The target is a Suppressor of fused-like domain-containing protein from Alphaproteobacteria.

Target sequence: MAVSEENKSLARYLKDVTQGSPTVTKYWDDAHVSDIDIMIIKDAPAKGVSTYASLALSDVRTGLTSGGKALGVEIVLALATDCAEGANMIATCGFSIKKGEVVPTPGAIIPRVLELYGDGRDMKHAMLISPFLWELETQTFPAKTVAWLQVLPISDPERDYALANGPEALEDLFEEHQIDVFDIDRPSVL

Starting minibinder: MRRSSSDFDDDDSAFRRALARRLYYQRREERLLEMMRVFADVMGPPFVLALLFRLLFGDDAFRRR

A model of the two together, with the target as the first chain:
Amino acid sequence: MAVSEENKSLARYLKDVTQGSPTVTKYWDDAHVSDIDIMIIKDAPAKGVSTYASLALSDVRTGLTSGGKALGVEIVLALATDCAEGANMIATCGFSIKKGEVVPTPGAIIPRVLELYGDGRDMKHAMLISPFLWELETQTFPAKTVAWLQVLPISDPERDYALANGPEALEDLFEEHQIDVFDIDRPSVL
Amino acid sequence: MRRSSSDFDDDDSAFRRALARRLYYQRREERLLEMMRVFADVMGPPFVLALLFRLLFGDDAFRRR
Repeated sequence: MAVSEENKSLARYLKDVTQGSPTVTKYWDDAHVSDIDIMIIKDAPAKGVSTYASLALSDVRTGLTSGGKALGVEIVLALATDCAEGANMIATCGFSIKKGEVVPTPGAIIPRVLELYGDGRDMKHAMLISPFLWELETQTFPAKTVAWLQVLPISDPERDYALANGPEALEDLFEEHQIDVFDIDRPSVL
Repeated sequence: MRRSSSDFDDDDSAFRRALARRLYYQRREERLLEMMRVFADVMGPPFVLALLFRLLFGDDAFRRR
């Protein structure tokens, strides 16, 4: 199975922007029916904080368009945690998108992506936000436009707040409290 | 008489909060504008107008000195 030229270009773009030594690992869903490739860039954007990015997720047909062209989405995550935990979280998000359980738009919430790892942890879910890593720019190809969204861990009360007040209101609280967005073990702001 | 275990984690947390400030918080408005451009078809005019209002008036008190 050949990787498309578009997906090779996206992989090169991400490698060039991060200037890291990435590794790519395949992750399978629980049923071993579907898989996703995750690029892992260790200690980027900073020492102790690693980046995880989806590959080829933008091929998933979501029905989204931008300027009349099909819009695909890739996701990115940055966490100060071990690579197995970070990669499992973003892969879980990717599977929710691949299965059509979530349409990947700004503010979309992906439930229970950290349930197994967060037994004593406040962070349970993910919210998709505008990317802040690497100044990742939307990429345009003849057949599709590809946008990046960033995965941000959130708690139960934070999810409820975003659903009631909008995702931007939750981000206002994050800014007001200056939360450590890289800390999967951070306390809920609420 | 209160002991704080968080005192042992302050350096790592402070470093990451400073990183979040530089990467996430300081450039949030720029990123919201890009998201409006890319996702406008999905988000609709009322959402775009709400974001524009927020960007135009949300920082006004901060700039008044």

Every structure and binding outcome here was computed, not measured.

Round 1 tried Arg54His in the binder's second helix, where the arginine touched the target's Glu168 and formed a salt bridge with its Asp172. Put simply, the binder was predicted to stick about as before, and the replacement was dropped. Histidine touched both residues and hydrogen-bonded to Asp172, probably a fair trade for the salt bridge.

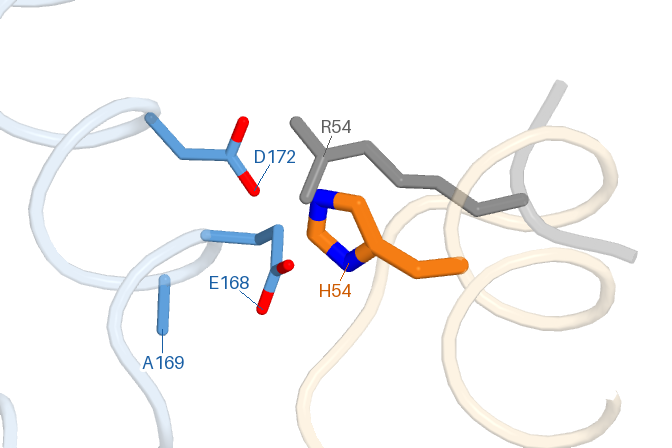
Arg54His, with the old side chain gray, the new one orange, and target Glu168, Ala169 and Asp172 blue. Here and below, any dashes link polar atoms that lie close in one sampled model; the text counts only contacts that most of the models share.

Round 2 made Arg16Glu/Leu19Met/Tyr24Val in the first helix. Arg16 had paired with target Asp180, Leu19 had touched target Phe182, and Tyr24 had nestled against target Ile129, Phe132 and Val181. The trio made predicted binding far weaker and was discarded. The variant could not be placed reliably; charge repulsion and the missing ring are both plausible causes.

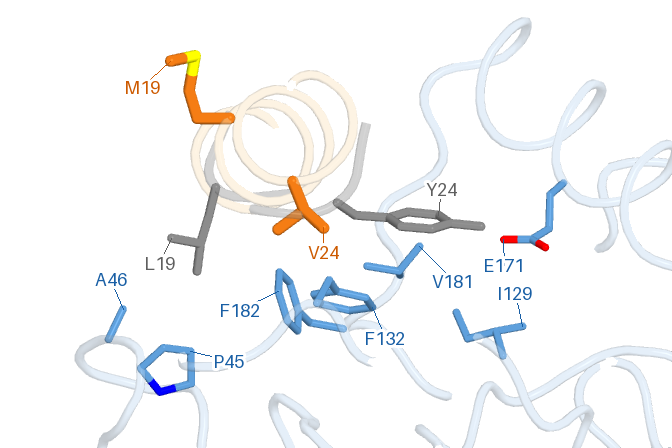
Tyr24Val and Leu19Met laid onto the earlier pose, near target Ile129, Phe132, Val181 and Phe182.

Round 3 tested Leu23Phe, at a first-helix leucine resting on target Pro45. The variant was modelled as about as good a binder as the parent sequence, the best design so far, so leucine stayed. The ring lay against target Phe132 and Leu133 instead, apparently exchanging one greasy contact for another.

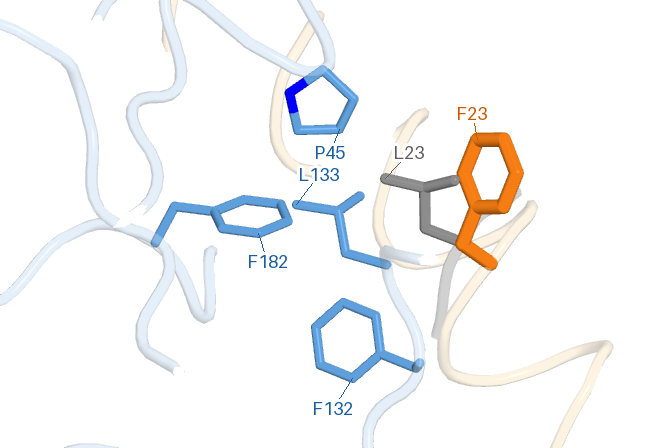
Leu23Phe beside target Pro45, Phe132 and Leu133.

Round 4, Tyr24Phe, removed the hydroxyl from a binder tyrosine that hydrogen-bonded to target Glu171. Predicted affinity fell, and tyrosine was retained. Phenylalanine still touched the target's Phe132 and Glu171 but lost the hydrogen bond and the packing against Ile129 and Val181, suggesting that the hydroxyl helped seat the ring.

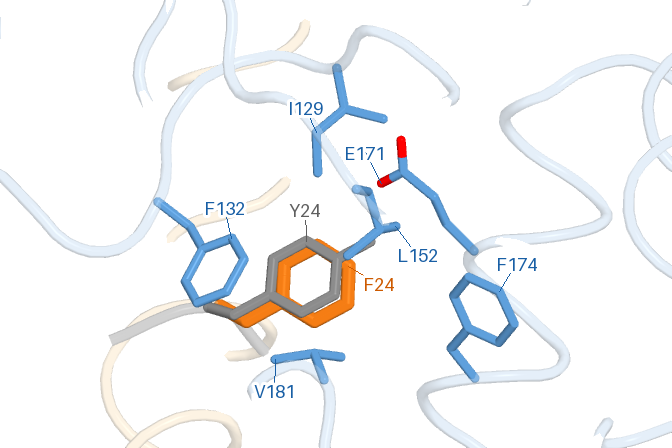
Tyr24Phe among target Ile129, Phe132, Glu171 and Val181.

Round 5 tried Arg27Gln, at a first-helix arginine paired with target Glu135. In short, the modelled binder held on much as before, and the parent sequence stood. Glutamine found no lasting partner, so that salt bridge probably contributed little.

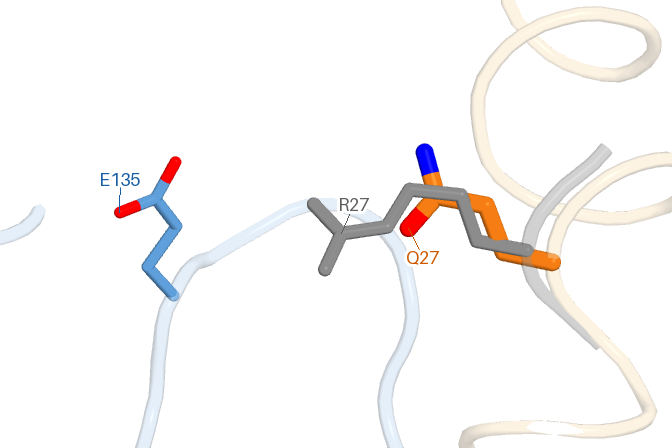
Arg27Gln near target Glu135.

Round 6 made Phe39Val, where the first helix pressed a ring against target Leu71, Val73, Thr105, Pro106, Ala147 and Leu149. This weakened computed binding and was not kept. No dependable pose emerged, but valine is probably too small to cover that largely hydrophobic patch.

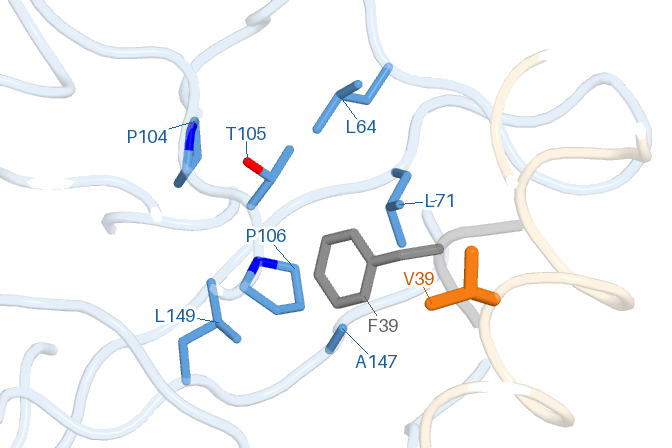
Phe39Val with target Leu71, Pro106, Ala147 and Leu149.

Round 7 combined Ser13Leu/Arg16Asp/Leu51Lys. Ser13 had grazed target Asp180, Arg16 had paired with it, and second-helix Leu51 had touched target Glu168. The variant was predicted to bind about as well as the parent sequence and was set aside. In a shifted pose, Asp16 made little contact, while Leu13 met target Lys47 and Lys51 paired with target Glu168. Gains and losses may have cancelled.

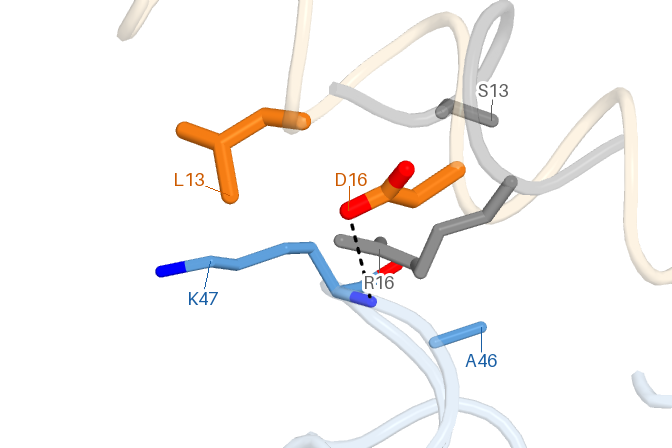
Arg16Asp and Ser13Leu near target Ala46 and Lys47, with the old binder laid onto the new pose.

Round 8 combined Arg21Ala/Glu34Arg/Leu49Arg. On the first helix, Arg21 and Glu34 had hydrogen-bonded to target Gln178 and Thr138 respectively; on the second, Leu49 had no regular partner. With these replacements, predicted affinity rose, and the variant became the parent sequence. The binder shifted, setting Ala21 against target Phe182 and letting Arg34 hydrogen-bond to target Ser130 and the Pro131 backbone, while Arg49 stayed unengaged. The small alanine may have allowed a closer fit, though no replacement can be credited alone.

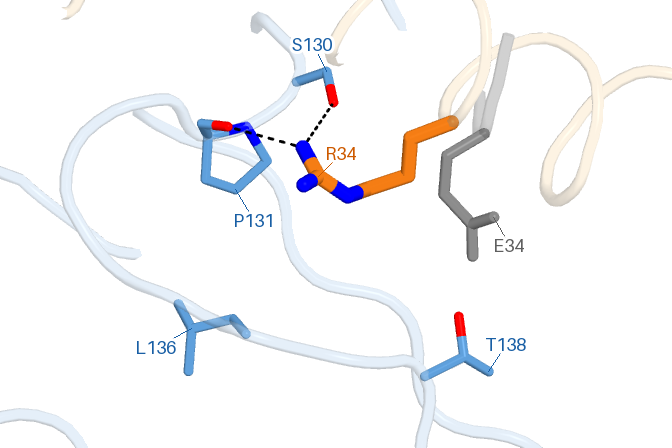
Glu34Arg beside target Ser130, Pro131 and Thr138.

Round 9 tested Ala50Arg, at a second-helix alanine with no consistent target contact. Put simply, the binder was predicted to stick more tightly, and Arg50 joined the parent sequence. It lay against target Glu168 and formed a salt bridge, so its reach and positive charge likely added an interaction without sacrificing one.

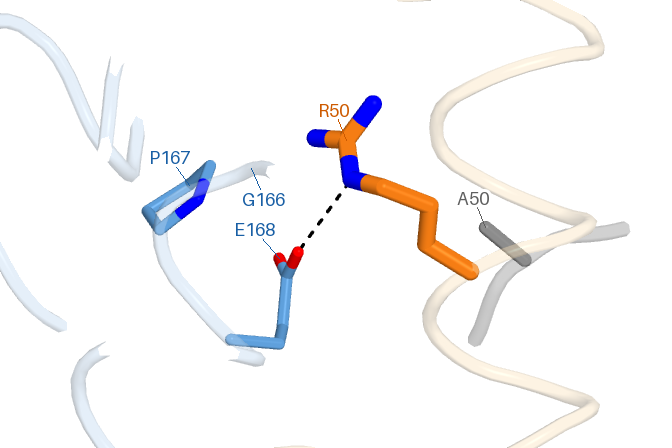
Ala50Arg beside target Gly166, Pro167 and Glu168.

Round 10 tried Asp60Gly, at a second-helix position outside the interface. It made no real difference to computed binding and was dropped. Glycine did not engage the target either, which probably explains the indifference.

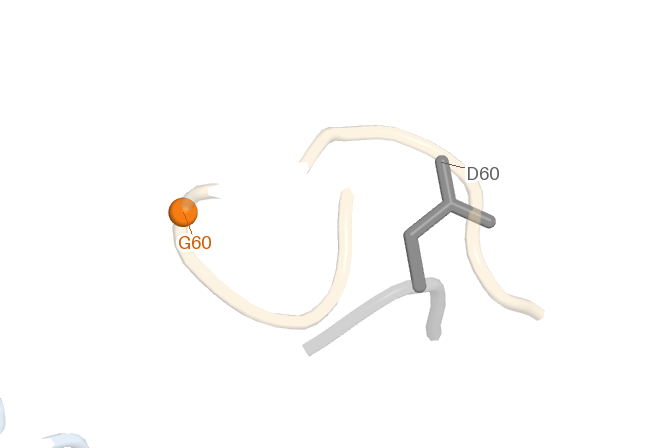
Asp60Gly, with the old binder laid onto the new pose and no target residue close enough to draw.

Round 11 made Arg28Lys/Arg34Tyr/Met35Val in the first helix. Arg28 had paired with target Asp172 and Glu175, Arg34 by now only skimmed the surface, and Met35 had touched target Pro106 and Ser130. The variant was a worse predicted binder than the parent sequence and was discarded. Tyr34 hydrogen-bonded to the target's Trp148 backbone, but Lys28 kept only Glu175 and Val35 only Pro106. Those losses may have outweighed the gain.

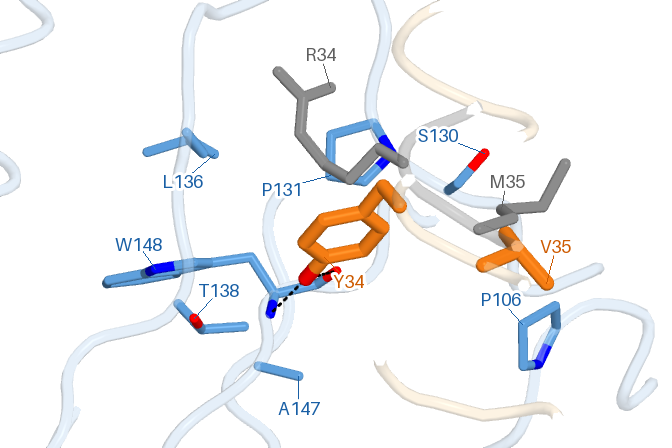
Arg34Tyr and Met35Val near target Pro106, Ser130, Pro131 and Trp148.

Round 12 tested Arg16Met/Arg31Lys/Arg50Lys. Arg16 had leaned on target Lys47, first-helix Arg31 had lain along the target's Ser130–Phe132 loop and paired with its Glu171, and Arg50 had paired with target Glu168. Expected affinity fell sharply, so the arginines stayed. Met16 still touched Lys47, but neither lysine kept its predecessor's salt bridge, suggesting that arginine's length and broad tip mattered beyond charge.

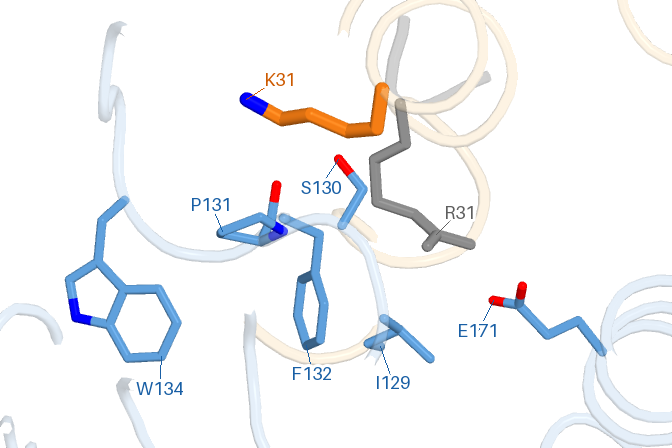
Arg31Lys beside target Ser130, Pro131, Phe132 and Glu171.

Round 13 tried Val38Ala, at a first-helix valine that brushed target Thr138 and Ala147. In plain terms, the modelled binder stuck less tightly, and valine was retained. Alanine also made only glancing contacts, so the interactions offer no clear explanation.

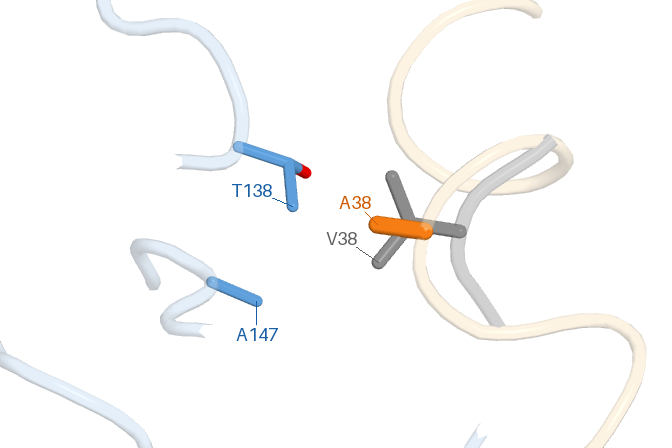
Val38Ala near target Thr138 and Ala147.

Round 14 combined Arg16Leu/Ala21Leu/Phe62Tyr. The old residues had touched target Lys47, Phe182 and, faintly, Glu175, respectively. The set made predicted binding weaker and was dropped. Leu21 reached target Asp180 as well as Phe182, but Leu16 only grazed the target and Tyr62 was unengaged. Bulk at position 21 may have nudged the helix, although its effect was not isolated.

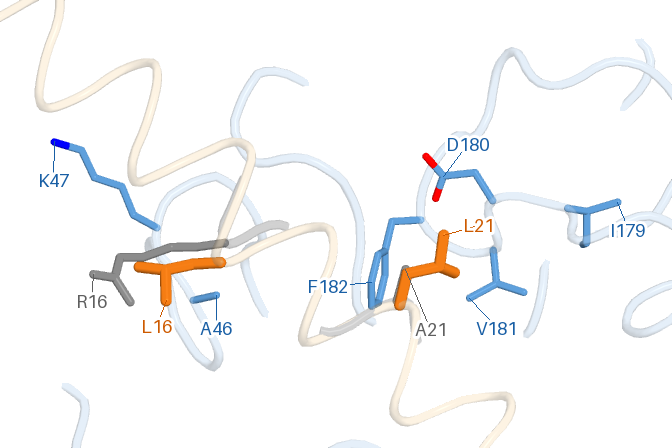
Ala21Leu and Arg16Leu near target Lys47, Asp180 and Phe182.

Round 15 tested Asp12Ala, at a first-helix aspartate paired with target Lys47. The variant was computed to be a far worse binder than the parent sequence and was discarded. Alanine had no stable partner, the pose moved, and the binder's Asp9 and Ser13 also let go of Lys47. The aspartate probably helped position this end of the helix.

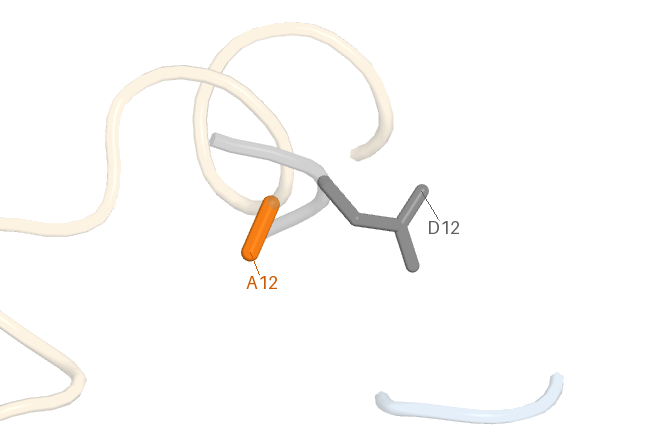
Asp12Ala, with the old binder laid onto the new pose and no target residue near enough to show.

Round 16 made Arg31Glu/Leu51Val/Arg64Tyr. Arg31 had paired with target Glu171, Leu51 had touched target Glu168, and Arg64 sat unengaged in the binder's tail. With these replacements, predicted affinity dropped, and none was kept. Glu31 hydrogen-bonded to target Ser130 but lost the salt bridge, while Val51 scarcely reached Glu168. Putting an acid near the target's Glu171 plausibly contributed.

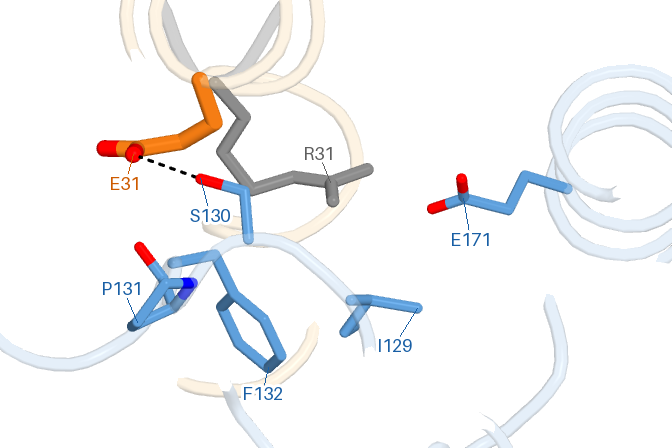
Arg31Glu beside target Ser130, Phe132 and Glu171.

Round 17 tried Tyr25Asn/Arg28His/Arg63His. First-helix Tyr25 had hydrogen-bonded to the target backbone at Phe174 and Ile179, Arg28 had paired with target Asp172 and Glu175, and Arg63 lacked a regular partner. Put simply, the binder was expected to stick about as before, and the parent sequence stood. The new residues made almost no contact, and the salt bridges to target Lys47 vanished too. Fresh contacts may have compensated, including binder Ser13 with target Asp180 and binder Arg16 with target Val49 and Ala80.

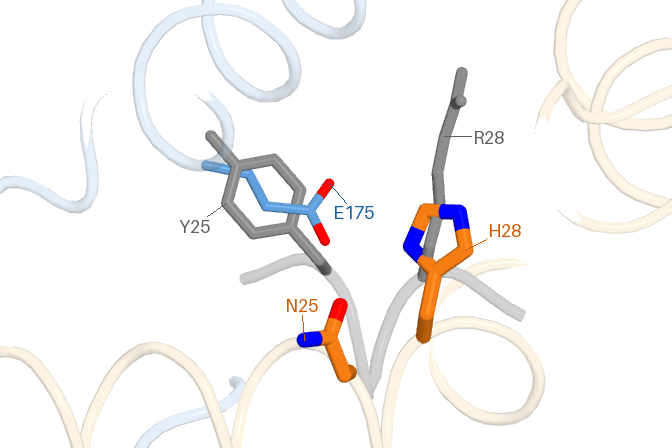
Tyr25Asn and Arg28His near target Glu175, with the old binder laid onto the new pose.

Round 18 tested Val42Ala, at a first-helix valine resting on target Leu64. It left modelled binding essentially unchanged and was not adopted. Alanine only brushed Leu64, but the binder's Asp41 gained contacts with target Ser66 and Gly67, perhaps offsetting the loss.

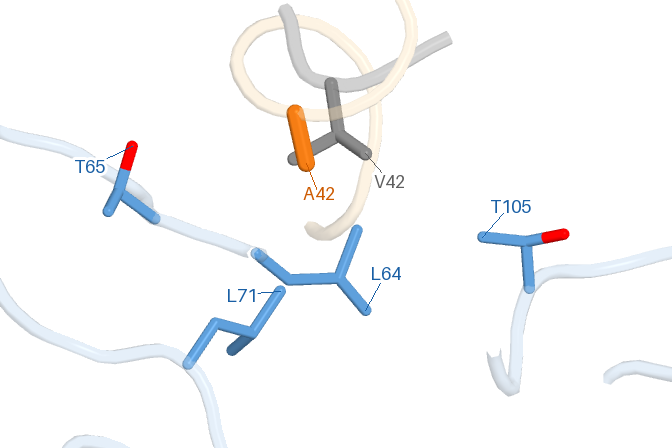
Val42Ala near target Leu64, Thr65 and Leu71.

The best design overall came from round 9. It carried Arg21Ala/Glu34Arg/Leu49Arg/Ala50Arg and was predicted to bind far better than the starting minibinder, with a confidently modelled interface.

Final sequence: MRRSSSDFDDDDSAFRRALAARLYYQRREERLLRMMRVFADVMGPPFVRRLLFRLLFGDDAFRRR

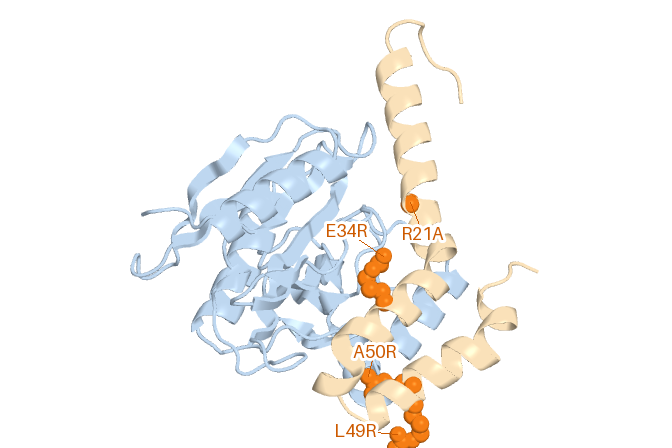
The final complex, with the target pale blue, the binder pale orange, and side chains that differ from the start as orange spheres.

The predictions favor a binder with two aromatic anchors: Phe39 on the target's hydrophobic patch around Leu71, Pro106 and Leu149, and Tyr24 against target Phe132, hydrogen-bonded to Glu171. They also favor matching charges, with Arg50 reaching target Glu168 and Asp12 facing target Lys47, although one variant lost the latter bridge without penalty. Arginine at binder position 31, opposite target Glu171, and a small residue at 21, against target Phe182, look useful but were only changed alongside other positions.

Binder positions 23, 25, 27, 42, 54 and 60 tolerated the replacements tried, so a visible contact was not always a necessary one. The predictions argue against shrinking the binder's Phe39 or Val38, removing the Tyr24 hydroxyl, trading Asp12 for alanine, or assuming that lysine can stand in for arginine opposite the target's acidic helix.